The target was a SUKH-4 immunity protein from Micromonosporaceae.

Target sequence: MWTLHRRDDGQTIADLVVTGGNFPWLDARVQPRDGLAEFRPLFAEQLRLLDGGSDAESWDRAYGAVRNAVTLRYPEGDEAPEFILHISGDAAWWRWNDEPTDQEDD

Starting binder sequence: PKDFEFQIIFELEEDDDGDGYVYVRIIFVDDEGNVHIHEYRVSLDNRKQIEEVLEEIVEQLKELGVDEEEVEKAMRYFFRFFDYLFDEFLER

Structure prediction before any mutation:
Amino acid sequence: MWTLHRRDDGQTIADLVVTGGNFPWLDARVQPRDGLAEFRPLFAEQLRLLDGGSDAESWDRAYGAVRNAVTLRYPEGDEAPEFILHISGDAAWWRWNDEPTDQEDD
Amino acid sequence: PKDFEFQIIFELEEDDDGDGYVYVRIIFVDDEGNVHIHEYRVSLDNRKQIEEVLEEIVEQLKELGVDEEEVEKAMRYFFRFFDYLFDEFLER
């Protein structure tokens, strides 16, 4: 089971139960824990900017804000080095890289 | 993800007995513009058949001319996805 964690202290704030995928994205049902609600506005803003065609600078800030606030962990507990994660309601979907990359875009 | 010559969809299923399956749909467009759809429903206990499906996916990506780096990313995605599923269901 993939897990979402608050970066500041490592607290588990959600369990992500994989239900399928559409390569390269995984789809999951969100099982919230204490602490997830704090970040729901952040995920909502990210989706709003993506949907609304906002400028690249605003989108980059929202994307960075998510990555600076939370970490995504594999079922074995290691952190995914890079990821793009969306959460809306009970649904989550994400893609990731197993290695950081400085020069290649996902 | 909309204009690609291929799409690969996975959906995890569990029957009433608790046995785990994966549904796989592979959609690709050949050189002549014909759409091909391949569907599999594979027990998560059947590693050999899962490996055969993965080999089919890789073959189709290469035939479509997907570059080597993207094929490698797809392989890592599938190994990560299926390795996790095997552990989860084998513990049960």

Every effect reported here was judged from a predicted interface, so structures and outcomes alike were computed rather than measured.

## Trial 1: E69Q and F78W

The predicted consequence of E69Q and F78W, both in the binder's second helix, was greatly weakened binding. In the starting design, E69 lay near the like charge of target E104, while F78 had no stable contact with the target. The variant could not be placed reliably, so there were no new contacts to explain the loss. The larger tryptophan may have disturbed the binder's own packing, but neither mutation was tested alone. The starting design remained the parent, the sequence from which the next variant was made.

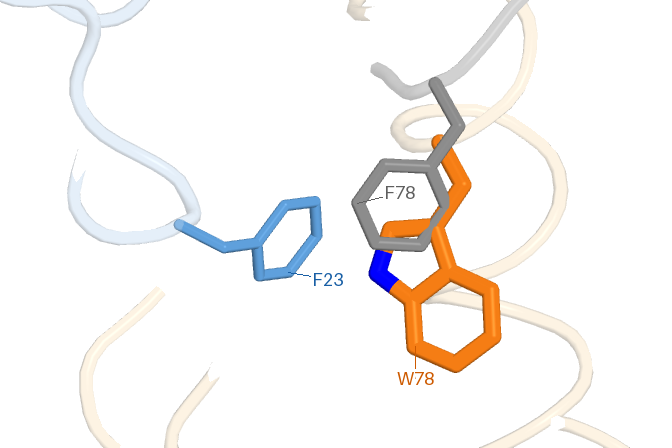
F78W near target F23, with the old side chain in gray, the new one in orange and the target in blue. Throughout, dashed lines are the polar contacts of just the one model drawn; the text counts only contacts that most of the models share.

## Trial 2: F6N and E88G

Were F6N and E88G adopted, the target was expected to be held more weakly. F6, on the binder's first strand, had rested against target F23, a contact that the small, polar asparagine did not keep. Position 88, in the second helix, made no steady contact before or after. Elsewhere, binder I8 and I9 gained packing against target F23 and N22, and binder R76 formed a salt bridge with target D98, without making up the loss. The missing ring was a plausible cause, although glycine could also have loosened the helix. Both mutations were discarded.

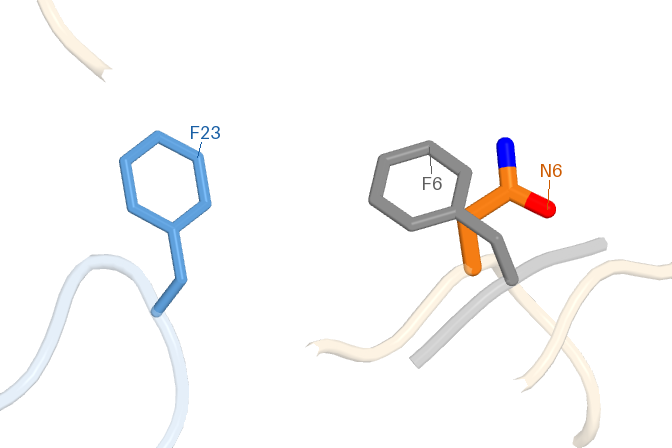
F6N beside target F23.

## Trial 3: F10T and E69Y

According to the prediction, F10T and E69Y made the binder far worse at holding the target, and the parent was kept. F10, on the first strand, had shared a backbone hydrogen bond with target G21, while E69 had been near target E104. No dependable arrangement emerged for the variant. Threonine has the same backbone groups as phenylalanine, so any harm at position 10 presumably came through side-chain packing or polarity.

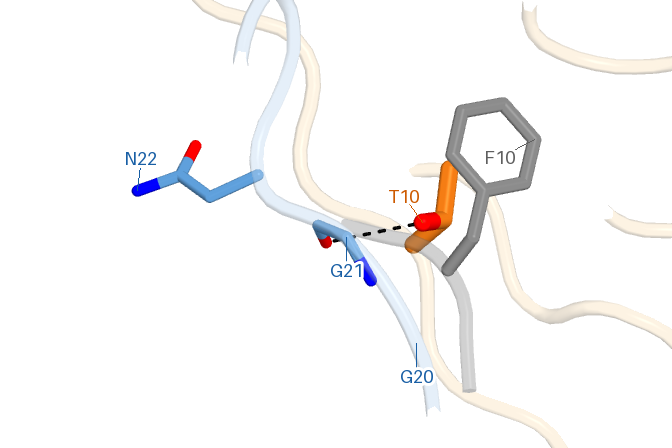
F10T with target G20, G21 and N22.

## Trial 4: F10L and E69R

Compared with the parent, the variant carrying F10L and E69R was predicted to be much the weaker binder. Leucine kept position 10 hydrophobic beside target G21, and arginine could in principle have attracted target E104. The modelled complex was too uncertain, however, to show either interaction or to reveal what had failed. Neither mutation was retained.

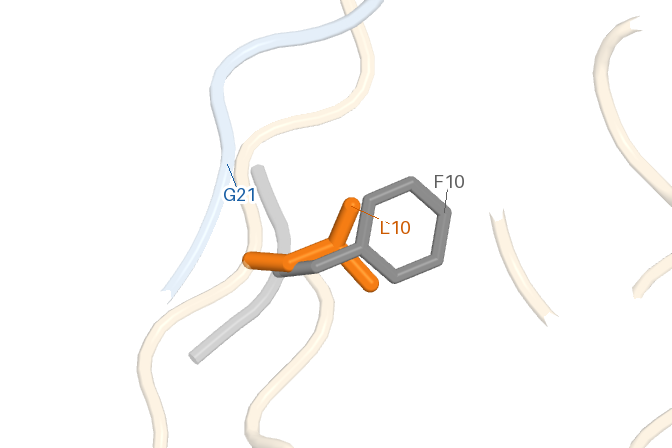
F10L next to target G21.

## Trial 5: F10Y and L12M

F10Y and L12M, both on the first strand, resulted in weaker predicted binding. In the parent, the backbones of F10 and L12 were hydrogen-bonded to target G21 and T19, and L12 also packed against target V18 and T19. The variant found no well-defined position. An added hydroxyl or a longer, more flexible side chain may have fitted poorly where the two strands paired. The parent stayed unchanged.

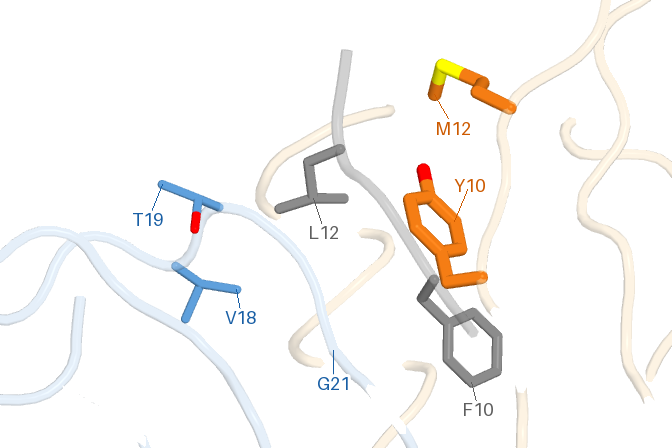
F10Y and L12M alongside target V18, T19 and G21.

## Trial 6: Q7I and A74P

With Q7I and A74P in place, the target was predicted to be held far more weakly. Q7, on the first strand, had touched target N22, and A74, in the second helix, had lain against target F23. The variant's placement could not be trusted. Proline lacks the amide hydrogen needed for regular helical bonding, which made A74P a natural suspect, although Q7I may have contributed. Both were dropped.

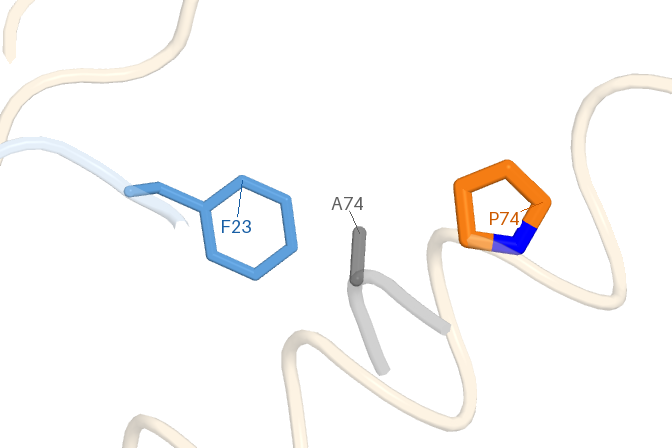
A74P beside target F23.

## Trial 7: I27V and Y77W

In the prediction, I27V and Y77W made the binder better at holding the target. Position 27, on the second strand, had no lasting target contact in either form. Y77, in the second helix, had packed against target F23, P24, W25, L26 and W96 and hydrogen-bonded to the W25 backbone. Tryptophan kept that bond and the packing on all but W25, while extending to target G21 and N22.

Nearby, binder I9 gained contact with target N22 and binder F10 with target V18 and G20, although binder F81 lost target L26. The broader indole ring, which can still donate a hydrogen bond, offered a likely explanation, but its effect was not separated from that of I27V. Both mutations entered the new parent.

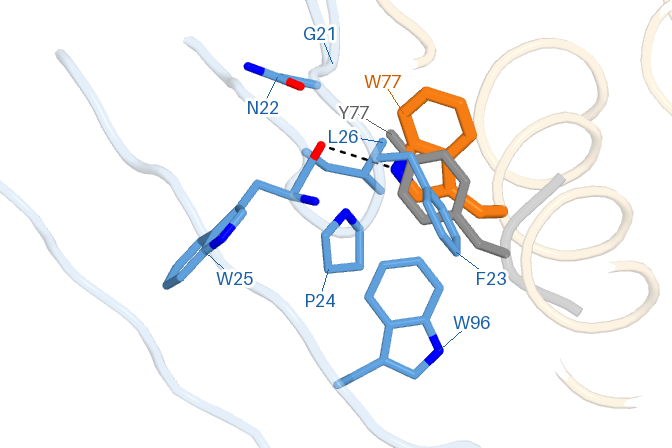
Y77W among target G21, N22, F23, P24, W25, L26 and W96.

## Trial 8: W77N

Against the new parent, the W77N variant was computed to be by far the weaker binder. W77 had covered target G21 through P24, along with L26 and W96, and without it no convincing complex formed. Asparagine can donate a hydrogen bond but offers little nonpolar surface, so this single mutation suggested that the site depended on a large ring. W77 was kept.

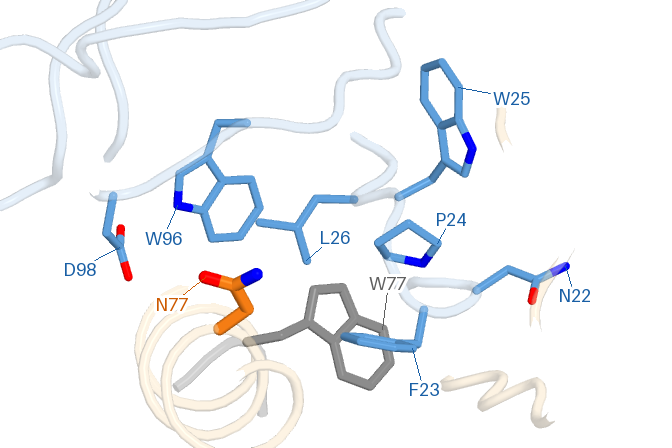
W77N, laid onto the parent's pose, with target N22, F23, P24, W25, L26, W96 and D98.

## Trial 9: F81V and Y84D

The computed consequence of F81V and Y84D, both in the second helix, was strengthened binding. F81 had packed against target V18, whereas valine met target L26. Y84 had touched target M1, whereas aspartate lay against target P75. Binder R80 also gained a salt bridge with target D98. Removing bulky rings on successive turns may have let the helix settle more comfortably, although the credit could not be divided. Both mutations were carried forward.

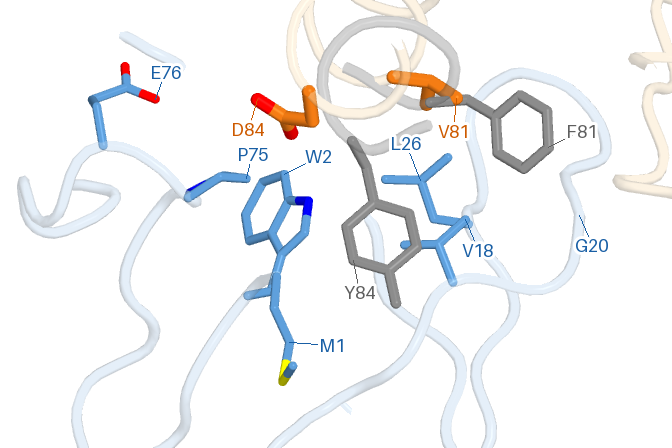
Y84D and F81V with target M1, W2, V18, G20, L26, P75 and E76.

## Trial 10: I8T and E11A

Had I8T and E11A been adopted, the predicted hold on the target would have been far weaker. On the first strand, I8 had made a backbone hydrogen bond with target F23, while E11 only grazed target T19 and G20. The variant had no clear binding position. A more polar residue at 8, or alanine's low preference for strands at 11, could have undermined the pairing. The parent was retained.

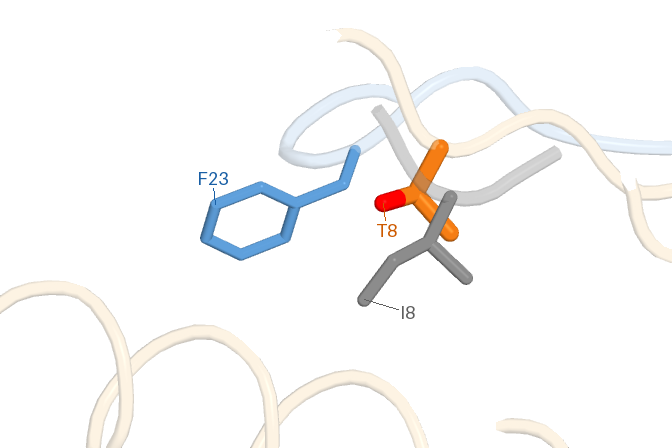
I8T next to target F23.

## Trial 11: F10I

According to the prediction, F10I made the binder better at holding the target. The backbone hydrogen bond to target G21 survived, but the ring's packing against target V18, G20, G21 and L26 disappeared. In the helix, binder V81 gained target G20, and binder D84 packed against target V18 and hydrogen-bonded to target W2. Meanwhile, binder W77 lost target L26, and binder R80 lost target Y74 and its salt bridge to D98.

A compact, hydrophobic, strand-favoring residue may thus have allowed the helix to seat better. Threonine and leucine each lack part of that combination, though they had been tried on a different parent and with second mutations. F10I joined the parent.

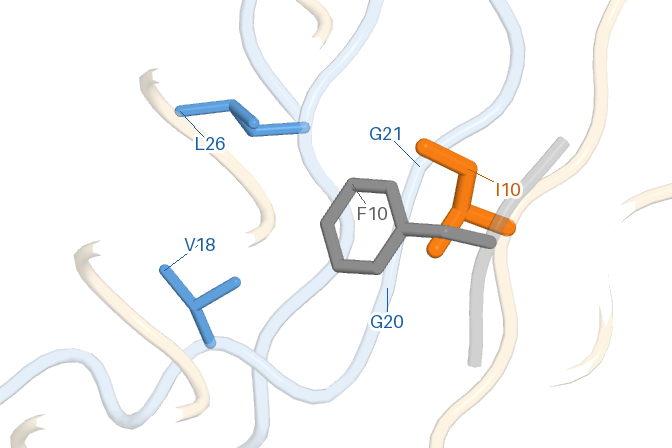
F10I with target V18, G20, G21 and L26.

## Trial 12: R76K

Relative to the parent, the R76K variant was predicted to be about as good a binder. R76, in the second helix, had only brushed target D98, whereas lysine formed a salt bridge with it. Exposed ion pairs compete with water, which may explain why this one brought no clear benefit. R76 stayed.

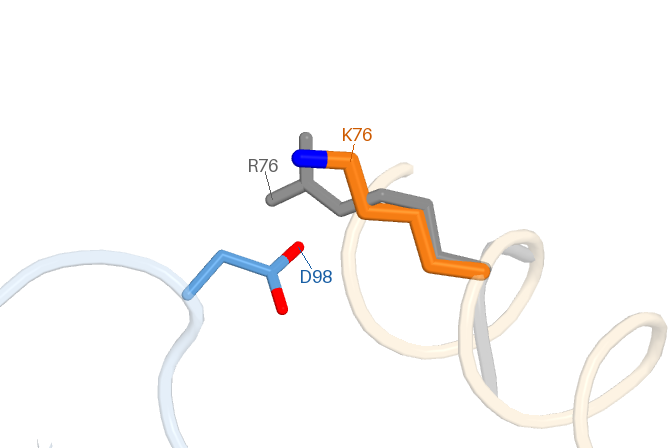
R76K near target D98.

## Trial 13: E11R and R76K

The modelled consequence of E11R with R76K was essentially preserved binding. Arginine at 11 skimmed target T19 and G20, as glutamate had. This time K76, like R76, made only slight contact with target D98, suggesting that the earlier salt bridge was marginal. Neither mutation was taken up.

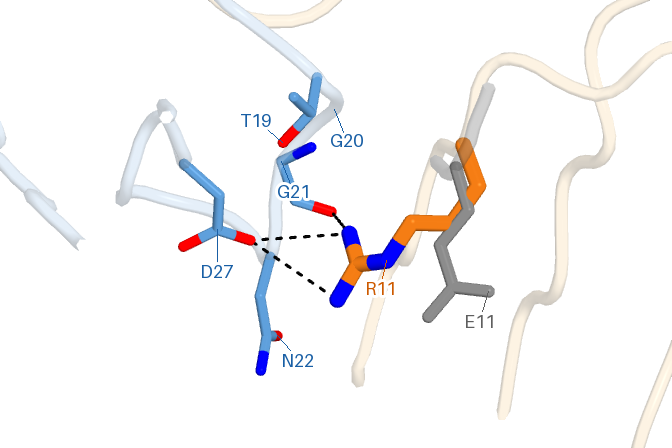
E11R with target T19, G20, G21, N22 and D27.

## Trial 14: I9T

Were I9T adopted, the target was expected to be held about as tightly. On the first strand, isoleucine's packing against target N22 gave way to a hydrogen bond from threonine, and binder L85 gained contact with target G20. The polar N22 apparently accepted either kind of neighbor, and both residues suit a strand. The parent kept I9.

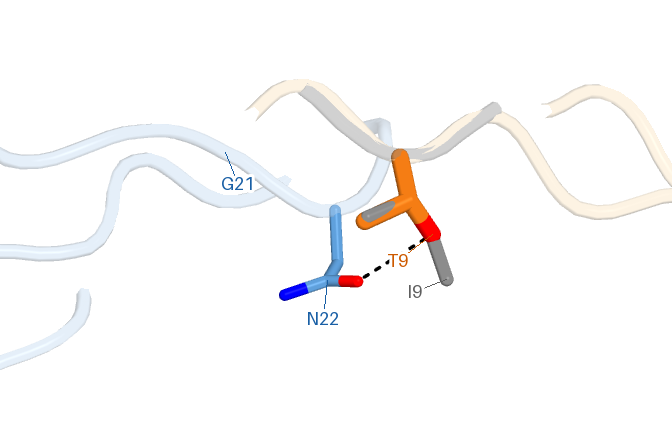
I9T beside target G21 and N22.

## Trial 15: S43Y and E69R

As modelled, S43Y and E69R left the binder no better or worse at holding the target, and they were set aside. Neither position 43, on the third strand, nor position 69 engaged the target steadily before or after. This tolerance of E69R pointed toward F10L as the difficulty in trial 4, although the parent had since changed.

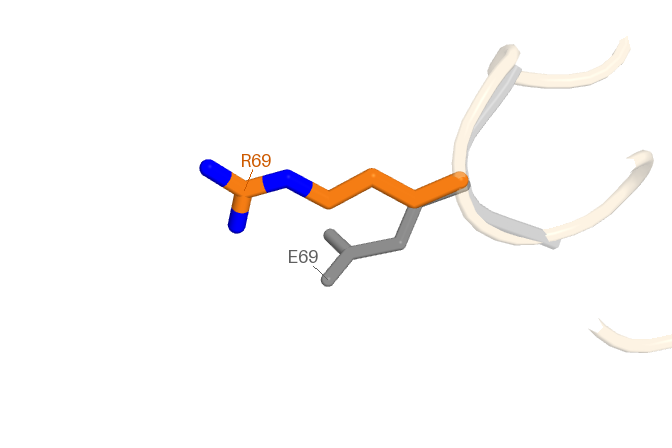
E69R, with no target residue close enough to be drawn.

## Trial 16: W77F

Versus the parent, the W77F variant was predicted to be the weaker binder. Phenylalanine still packed against target G21 through P24 and W96, and it added packing on W25, but the hydrogen bond to the W25 backbone was gone. Together with the tyrosine and asparagine results, this implied that the site favored a broad ring and a hydrogen-bond donor in the same side chain. Tryptophan was retained.

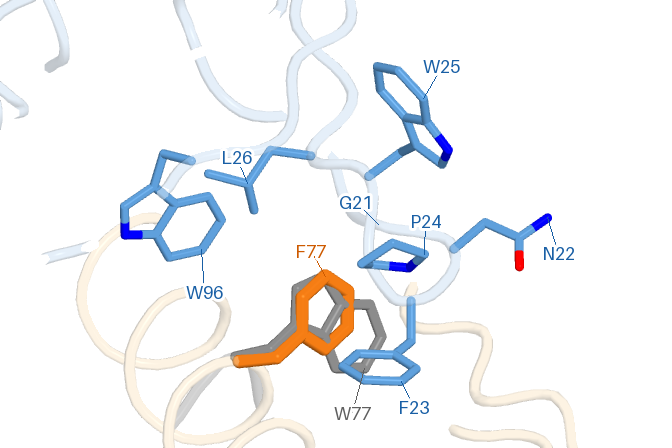
W77F among target G21, N22, F23, P24, W25, L26 and W96.

## Trial 17: E11R

E11R alone left predicted binding about the same. Both side chains had only glancing contact with target T19 and G20. As in trial 13, reversing the charge seemed to matter little at a position so lightly engaged. E11 remained.

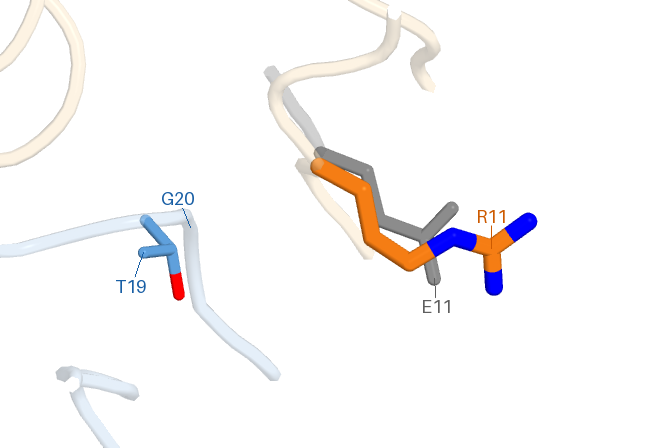
E11R near target T19 and G20.

## Trial 18: F6R and R76E

With F6R and R76E, the target was predicted to be held more weakly. Position 6 lost its packing against target F23, and position 76 its faint contact with target D98. The echo of trial 2 supported a role for the F6 ring, although repulsion between the new glutamate and D98 could not be excluded. Both mutations were rejected.

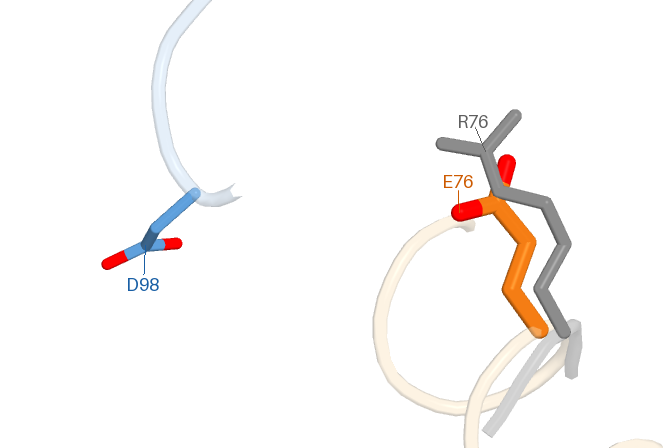
R76E near target D98.

## Trial 19: F4D and E69R

According to the prediction, F4D and E69R made the binder neither better nor worse at holding the target. Position 4, in a loop, and position 69, in the second helix, formed no persistent target contacts in either design, which probably explained their tolerance. The parent was kept.

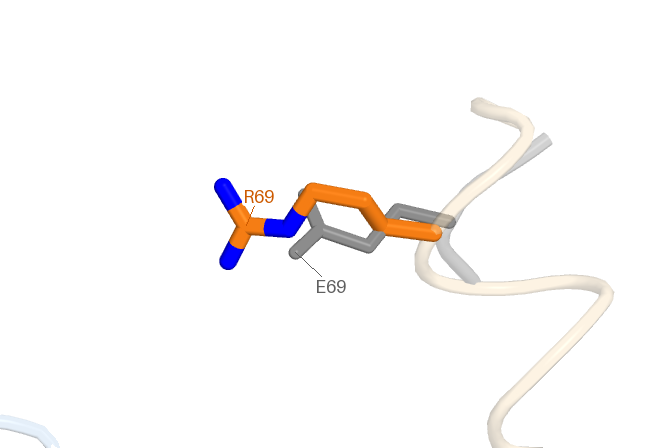
E69R, with no target residue near enough to appear.

## The final design

The best design was the parent established in trial 11, carrying F10I, I27V, Y77W, F81V and Y84D. It was predicted to bind far better than the starting design, and its interface was modelled with confidence.

Final binder sequence: PKDFEFQIIIELEEDDDGDGYVYVRIVFVDDEGNVHIHEYRVSLDNRKQIEEVLEEIVEQLKELGVDEEEVEKAMRWFFRVFDDLFDEFLER

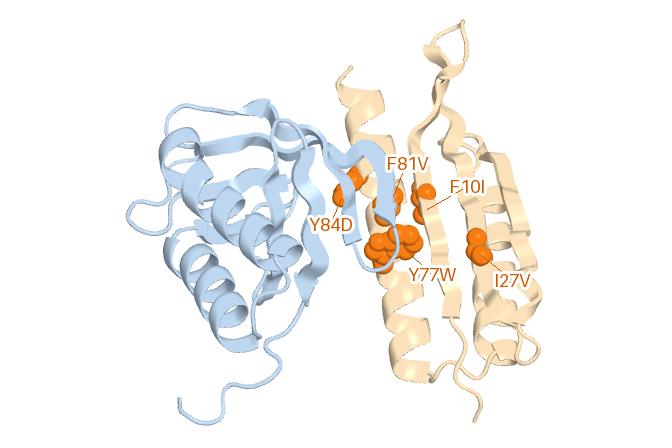
The whole final complex, with the target in pale blue, the binder in pale orange and the side chains that differ from the start as orange spheres.

## What the target favored

The predictions favored a strand and a helix working together. On the strand, binder I8, I10 and L12 made backbone hydrogen bonds with target F23, G21 and T19, respectively. Isoleucine served better than phenylalanine at 10, while position 9 accepted isoleucine or threonine and position 11 either charge. Target F23 was surrounded by binder F6, I8, E70, K73, A74 and W77. Paired mutations argued, tentatively, for keeping an aromatic residue at 6 and a hydrophobic one at 8, and for avoiding proline at 74.

On the helix, the clearest preference was for tryptophan at 77, with a broad ring for packing and a donor for the backbone of target W25. Giving up either feature weakened predicted binding. Binder R80 packed against target W2, L26 and W96 and formed a salt bridge with E76, although it was never varied. Further along, the smaller V81 and D84 were favored as a pair over aromatic residues, with valine against target G20 and L26 and aspartate hydrogen-bonded to target W2. Binder L85 and E88 completed the contact along target V17 to T19. Adjusting peripheral charges brought no predicted gain, and the improvements came with changes in side-chain size and shape at the center of the interface.